The starting design was a nanobody of 121 residues, set against a bacterial glutaredoxin domain-containing protein. All structures and effects on binding described here were computed rather than measured, and may be mistaken.

Target sequence: MTQPKQYIIYSTPTCGYCRLLKDWLTEQGVAFENVDVAMDPKRGQEMIQKTGQMGVPVSLITLADNREEIILGFDQRRIAALLGLPR

Starting binder sequence: QVQLQESGGGLVQAGGSLRLSCTYSGQTSSIGIIGWFRQAPGKERETVATIIMIGSITQYADAVKGRFTISRDNAKDTVYLEMNSLKPEDTAVYYCASAPPFAPIGEYSNWGQGTQVTVSS

This is the structural model for those sequences.
């Protein structure tokens, strides 16, 4: 497993896939920052500006080599591949 | 309470162009994003293009990049899909749909009835 330098999850409390993603990352021991975009308009705008997305969840991952990756939805296969996690 | 209505579909020869319109009404201030979708017979519905209403930020499916353009005219409460260089593979019923800001990805709550686009070879 390769820990990212930063893992931001943009989410809302009512989003089922947002909860599934956070639960899975917690189980894998991956640290992340949760951003509730319904409660934080500034961070919601940040998500739109950085990712071009308005839907949740969105993962903004800074890898160890400083590459930023944007993952839409709970794309478990792609996140696992990026971080070297079991599927 | 958002209503959407598509228009502009029809029959066109390959290489031709069509412009679809999606007129929205009702509680339009609740619209965060509008998308165009299509469904061919026997296939799953797929995203074609989306536009975030604030800032008019657009996204396109790979299959239509460079050929299709999504745009909006706020004065007319209308979103357009301009389709150029049409191929038989673009044949489908085209739908517009809307979602509020920060809805779960892929969850669109209001849908039009659809407009048929047929591209003959």
């Amino acid at each position: 497993m390769t820990q990212p330098k930063q893992y931001i999850i943009y989410s809302t409390p009512t989003c089922g896939y947002c909860r599934l993603l956070k639960d899975w990352l917690t189980e894998q021991g991956v640290a992340f920052e949760n951003v509730d975009v319904a409660m934080d308009p500034k961070r919601g705008q940040e998500m739109i500006q950085k990712t071009g997305q308005m839907g949740v969840p969105v993962s903004l991952i800074t890898l160890a080599d400083n590459r930023e990756e944007i993952i839409l939805g709970f794309d478990q296969r792609r996140i696992a591949a990026l971080l070297g996690l079991p599927r | 309470q958002v209503q959407l209505q598509e228009s502009g579909g029809g029959l066109v020869q390959a290489g031709g162009s069509l412009r679809l319109s999606c007129t929205y009404s009702g509680q339009t201030s609740s619209i965060g994003i509008i998308g165009w979708f299509r469904q061919a017979p026997g296939k799953e519905r797929e995203t074609v293009a989306t536009i975030i209403m604030i800032g008019s930020i657009t996204q396109y499916a790979d299959a239509v990049k460079g050929r299709f353009t999504i745009s909006r005219d706020n004065a007319k409460d209308t979103v357009y899909l301009e389709m150029n260089s049409l191929k038989p593979e673009d044949t489908a019923v085209y739908y517009c749909a809307s979602a509020p800001p920060f809805a779960p990805i892929g969850e669109y709550s209001n849908w039009g009835q659809g407009t048929q686009v047929t591209v003959s070879s």

Residues are numbered sequentially along each chain, not by an antibody scheme. The binder sat mainly on the target loop from Q53 to V56. In its CDR3, F102 lay against target V37, G44, M47, I48 and M54, P101 against M54, and I105 against G55, V56 and L72. Backbone hydrogen bonds joined binder F102 to target M54, and binder A103 and I105 to target V56. From CDR2, I52 met target Q53 and M54.

Trial 1 swapped G to L at position 32 and P to Y at position 101. Under these swaps, predicted binding was far worse. Binder G32 had grazed target M54 and P101 had rested on it, but the variant could not be placed with confidence. Two larger side chains may have crowded the methionine, though neither was tested alone.

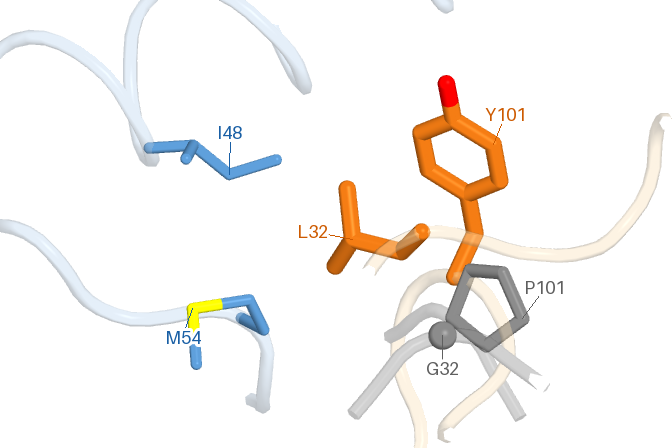
G to L at position 32 and P to Y at position 101, with old side chains in gray, new ones in orange, and target I48 and M54 in blue. The close-ups each come from a single predicted structure, whose polar contacts are dashed; some don't hold up in repeat predictions, and the text doesn't count them.

Trial 2 swapped P to R at position 104 and I to T at position 105, and was predicted to leave the binder holding far less tightly. P104 had only brushed target V56, whereas I105 had covered G55, V56 and L72. No reliable pose emerged. Losing either proline's rigidity or isoleucine's nonpolar surface could have been responsible.

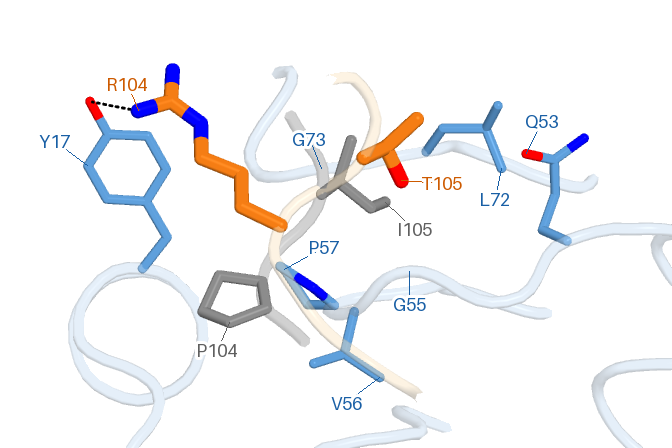
P to R at position 104 and I to T at position 105, with target residues including G55, V56 and L72.

Trial 3 swapped I to V at position 52. With this swap, the modelled binder gripped the target worse. Isoleucine had lain against target Q53 and M54, and valine is one carbon smaller. The variant's placement was uncertain, so no particular lost contact could be blamed.

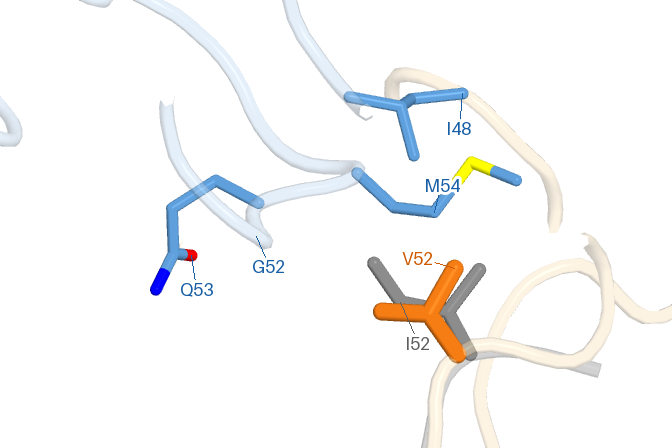
I to V at position 52, with target I48, G52, Q53 and M54.

Trial 4 swapped G to S at position 32 and F to W at position 102. The predicted interaction suffered greatly. Binder G32 had been at the edge of target M54, and F102 had fitted among V37, M54 and the helix bearing G44, M47 and I48. Tryptophan may have been too large for that hollow, but with two swaps and no dependable pose, this remained an inference.

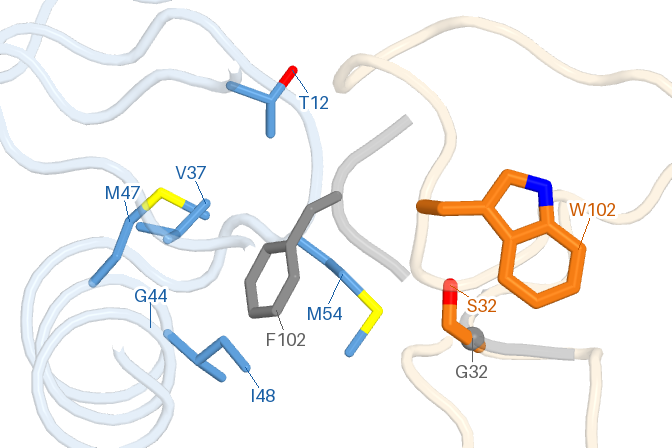
G to S at position 32 and F to W at position 102, laid onto the earlier design's pose, with target residues including V37, M47, I48 and M54.

Trial 5 swapped G to K at position 32, P to D at position 101 and I to H at position 105. In the prediction, the set seemed to hurt binding badly. The first two positions had bordered target M54 and the third G55, V56 and L72, and the variant found no convincing placement. Charged and polar groups probably suited this largely nonpolar surface poorly.

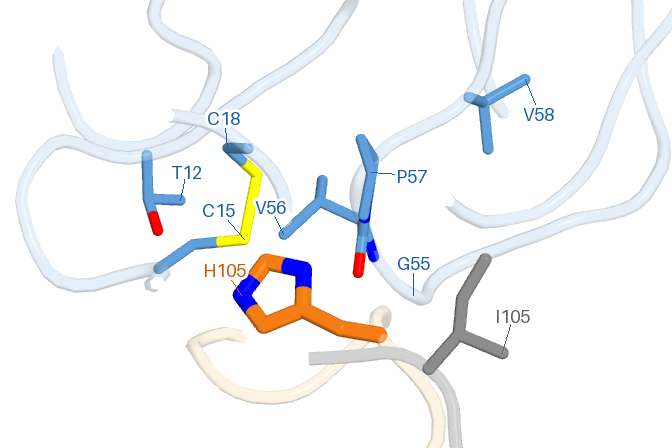
I to H at position 105, laid onto the earlier design's pose, with target residues including G55, V56 and P57.

Trial 6 swapped I to V at position 33 and I to G at both positions 52 and 57. Carrying these, the binder formed a far weaker computed interaction than the best design so far. I52 had leaned on target Q53 and M54, while I33 had skimmed M54, and I57 had skimmed I48 and G52. The new pose was unresolved. Glycine removes the side chain and loosens the backbone, and either effect may have unsettled CDR2.

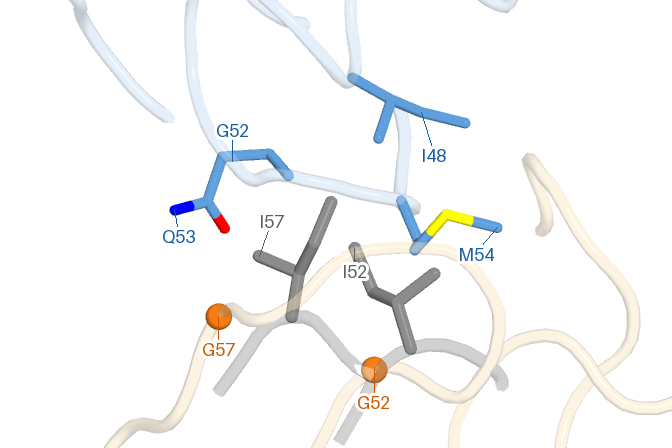
I to G at positions 52 and 57, with target I48, G52, Q53 and M54.

Trial 7 swapped G to P at position 32 and A to I at position 103. Under this pair, predicted binding was far worse. Binder G32 had lain near target M54, and A103 had shared a backbone hydrogen bond with target V56. Proline and branched isoleucine both restrict the backbone and might have distorted the loops, but there was no trustworthy pose to check. The starting design remained the best design so far.

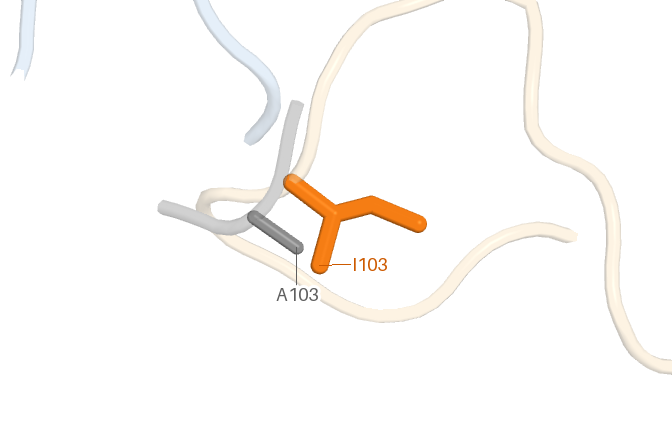
A to I at position 103, with no target residue near enough to be drawn.

Trial 8 swapped F to Y at position 102 and I to Y at position 105, and was predicted to leave the binder holding more tightly. Y102 kept the contacts of phenylalanine. Y105 no longer packed against target V56 but kept its backbone bond there, stayed on G55 and L72, and reached Q53 and G73. Binder Q59 also gained a hydrogen bond to the backbone of target T51 and contact with G52. The broad ring at 105 plausibly suited the exposed backbone around the target's glycines, although neither swap could be credited alone. Both were carried forward.

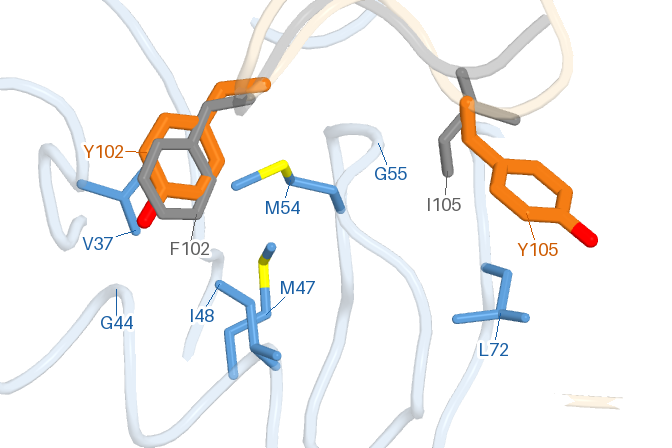
F to Y at position 102 and I to Y at position 105, with target residues including V37, I48, M54, G55 and L72.

Trial 9 swapped I to Y at position 33, in CDR1. With it, the modelled binder gripped the target better. Isoleucine had scarcely reached target Q53, whereas tyrosine settled against M54. Aromatic rings pair well with methionine's polarizable sulfur, which may explain the gain. Elsewhere, binder I57 came to rest on target G52, and binder Q59 lost a hydrogen bond to target Q53. Y33 was kept.

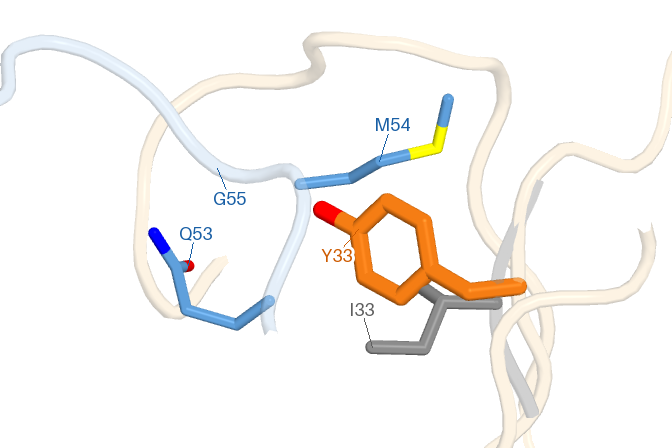
I to Y at position 33, with target Q53, M54 and G55.

Trial 10 swapped Q to R at position 59, P to H at position 101 and A to Y at position 103. The predicted interaction suffered severely, and the swaps were dropped. R59 kept the bond to target T51 and the contact with G52 while adding Q53, H101 still met M54, and Y103 retained the backbone bond to V56. The contacts did not explain the loss, though proline may have helped hold CDR3 in shape.

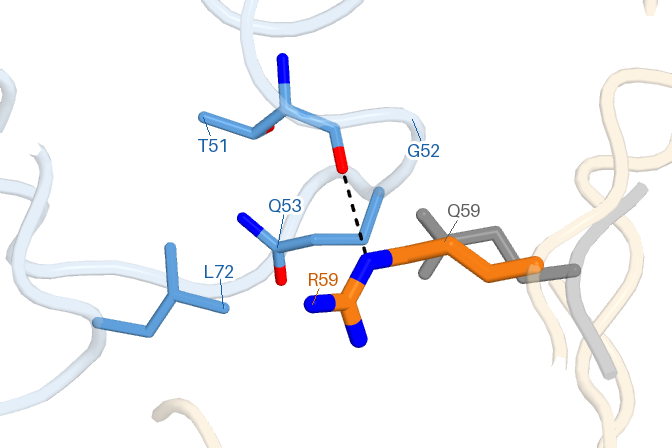
Q to R at position 59, with target T51, G52, Q53 and L72.

Trial 11 swapped I to Q at position 57, which seemed to hurt computed binding and was not kept. The side chain's contact moved from target G52 to I48. Setting a polar amide by a nonpolar residue may not have repaid the loss of contact with G52.

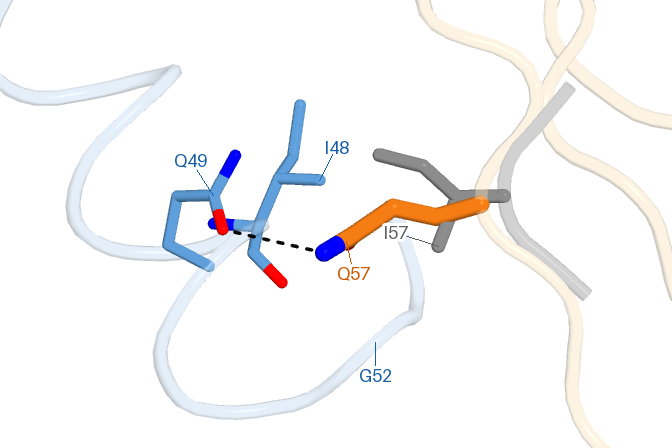
I to Q at position 57, with target I48, Q49 and G52.

Trial 12 swapped I to T at position 52 and Y to W at position 102. Carrying both, the binder formed a far weaker predicted interaction than the best design so far. T52 kept target I48 and M54 but lost Q53. W102 added target T12 and A38 to the tyrosine's contacts, and binder I57 gained target I48. Touching more residues was therefore no assurance of a better fit. Both trials with tryptophan at 102 had fared badly, suggesting a size limit, but neither isolated it.

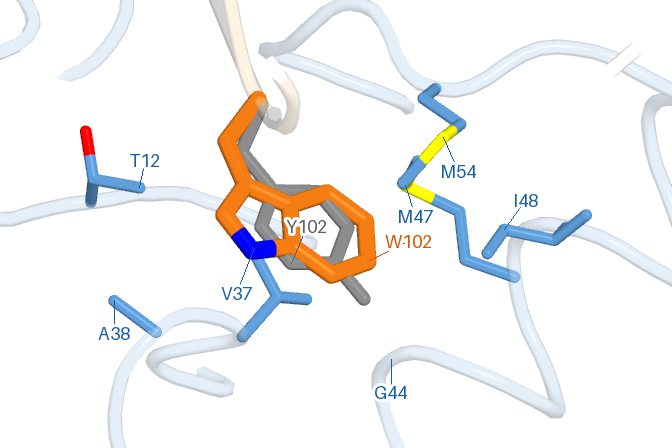
Y to W at position 102, with target residues including T12, V37, A38, I48 and M54.

Trial 13 swapped Y to Q at position 105. Under this swap, predicted binding was worse, so tyrosine stayed. Glutamine gained a hydrogen bond to the backbone of target G55 and traded contact with Q53 for V56. Meanwhile, binder I57 lost target G52, and binder Y102 lost target I48. The new bond apparently could not replace the ring, which may also have helped seat the rest of the interface.

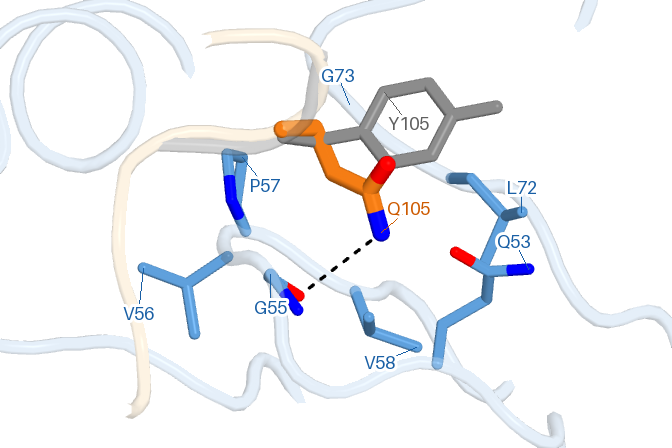
Y to Q at position 105, with target residues including Q53, G55, V56, L72 and G73.

Trial 14 swapped I to V at position 52, S to D at position 56 and I to Q at position 57, and was predicted to leave the binder holding more tightly. V52 preserved the contacts with target I48, Q53 and M54, and D56, like serine, made no lasting contact. Q57 now spanned both target I48 and G52, and binder Q59 gained contact with target Q53. V52 and Q57 had each done worse alone, V52 in the starting design, so their effects probably depended on their neighbours, or D56 contributed indirectly. All three were carried forward.

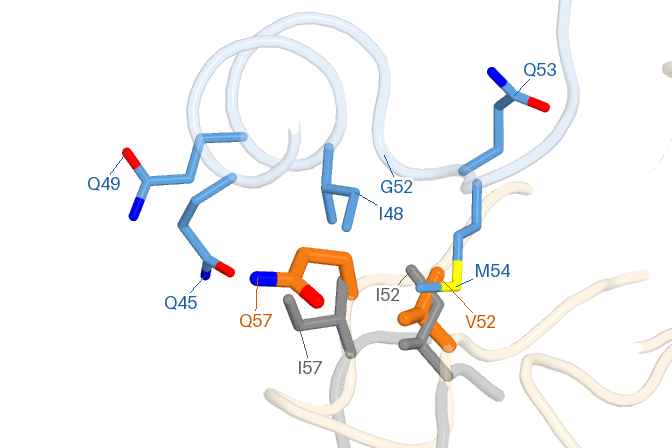
I to V at position 52 and I to Q at position 57, with target residues including I48, G52, Q53 and M54.

Trial 15 swapped Q to T at position 59 and S to A at position 109. With these, the modelled binder gripped the target about the same, and neither was adopted. The shorter T59 stayed on target G52 but lost Q53 and the hydrogen bond to T51. Position 109 had no persistent contact before or after.

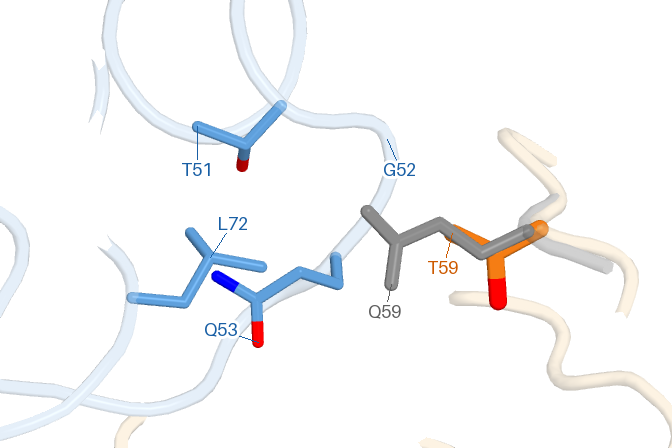
Q to T at position 59, with target T51, G52, Q53 and L72.

Trial 16 swapped Q to M at position 57 and Y to T at position 105. The computed interaction suffered greatly, and the pair was discarded. M57 kept target I48 and G52 and added Q49. T105 made an extra hydrogen bond to the backbone of target V56 but gave up the packing against Q53, G55, L72 and G73, and binder Q59 also lost target Q53. The missing ring was the likelier cause, in keeping with trial 13.

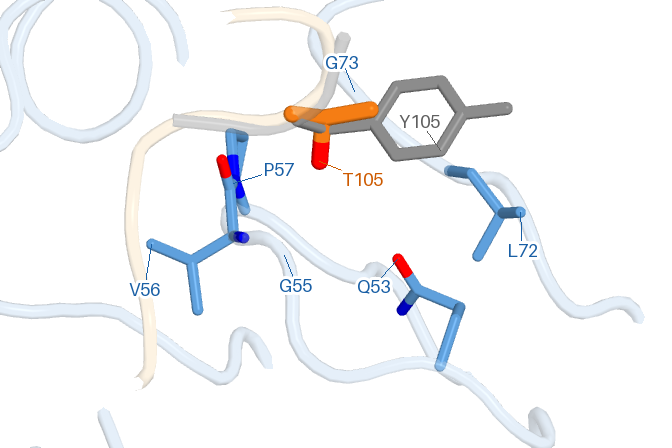
Y to T at position 105, with target residues including Q53, G55, V56, L72 and G73.

Trial 17 swapped Q to T at position 59 alone, which seemed not to matter for predicted binding. Threonine again kept only target G52, suggesting that the bond to T51 and the contact with Q53 added little. A surface hydrogen bond often merely replaces one made with water. Q59 stayed.

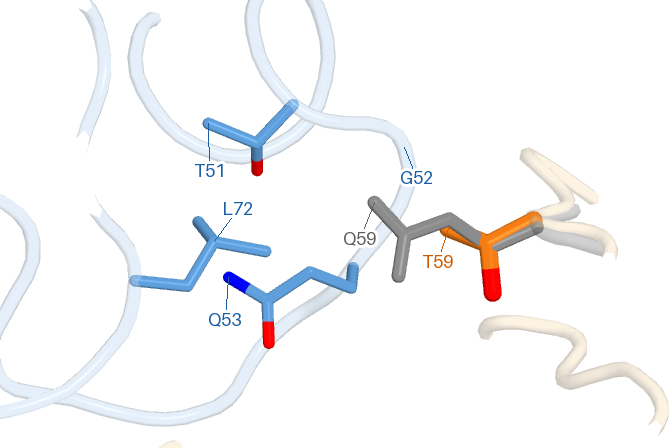
Q to T at position 59, beside target T51, G52, Q53 and L72.

The best design overall came from trial 14. It differed from the start by Y33, V52, D56, Q57, Y102 and Y105, and was predicted to bind far better, with a confidently modelled interface.

Final binder sequence: QVQLQESGGGLVQAGGSLRLSCTYSGQTSSIGYIGWFRQAPGKERETVATIVMIGDQTQYADAVKGRFTISRDNAKDTVYLEMNSLKPEDTAVYYCASAPPYAPYGEYSNWGQGTQVTVSS

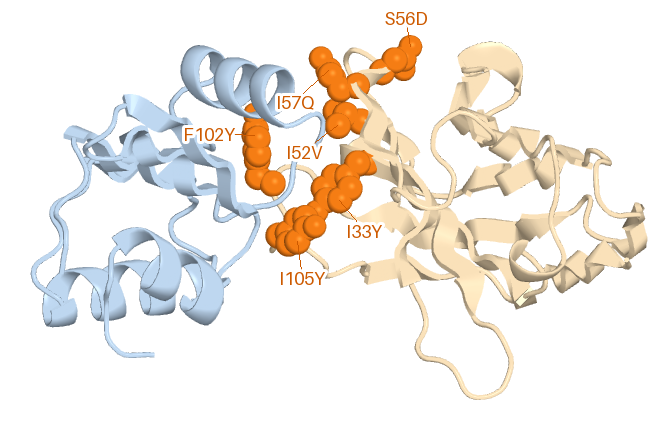
The whole final complex, with the target in pale blue, the binder in pale orange and the side chains that differ from the start as orange spheres.

The predictions favored a binder that paired its CDR3 backbone, at positions 102, 103 and 105, with target M54 and V56, and surrounded that loop with rings. Tyrosine at 102 filled the hollow beside the target helix, tyrosine at 105 spread over target Q53, G55, L72 and G73, and tyrosine at 33 joined proline at 101 against target M54. In CDR2, they favored a branched nonpolar residue at 52, with valine succeeding in the company of D56 and Q57, while position 59 accepted glutamine or threonine. They disfavored smaller polar residues at 105, even ones that added a hydrogen bond. On the weaker evidence of combined swaps, they also argued against tryptophan at 102, glycine or threonine at 52, bulky residues at 103, and replacing binder G32, P101 or P104.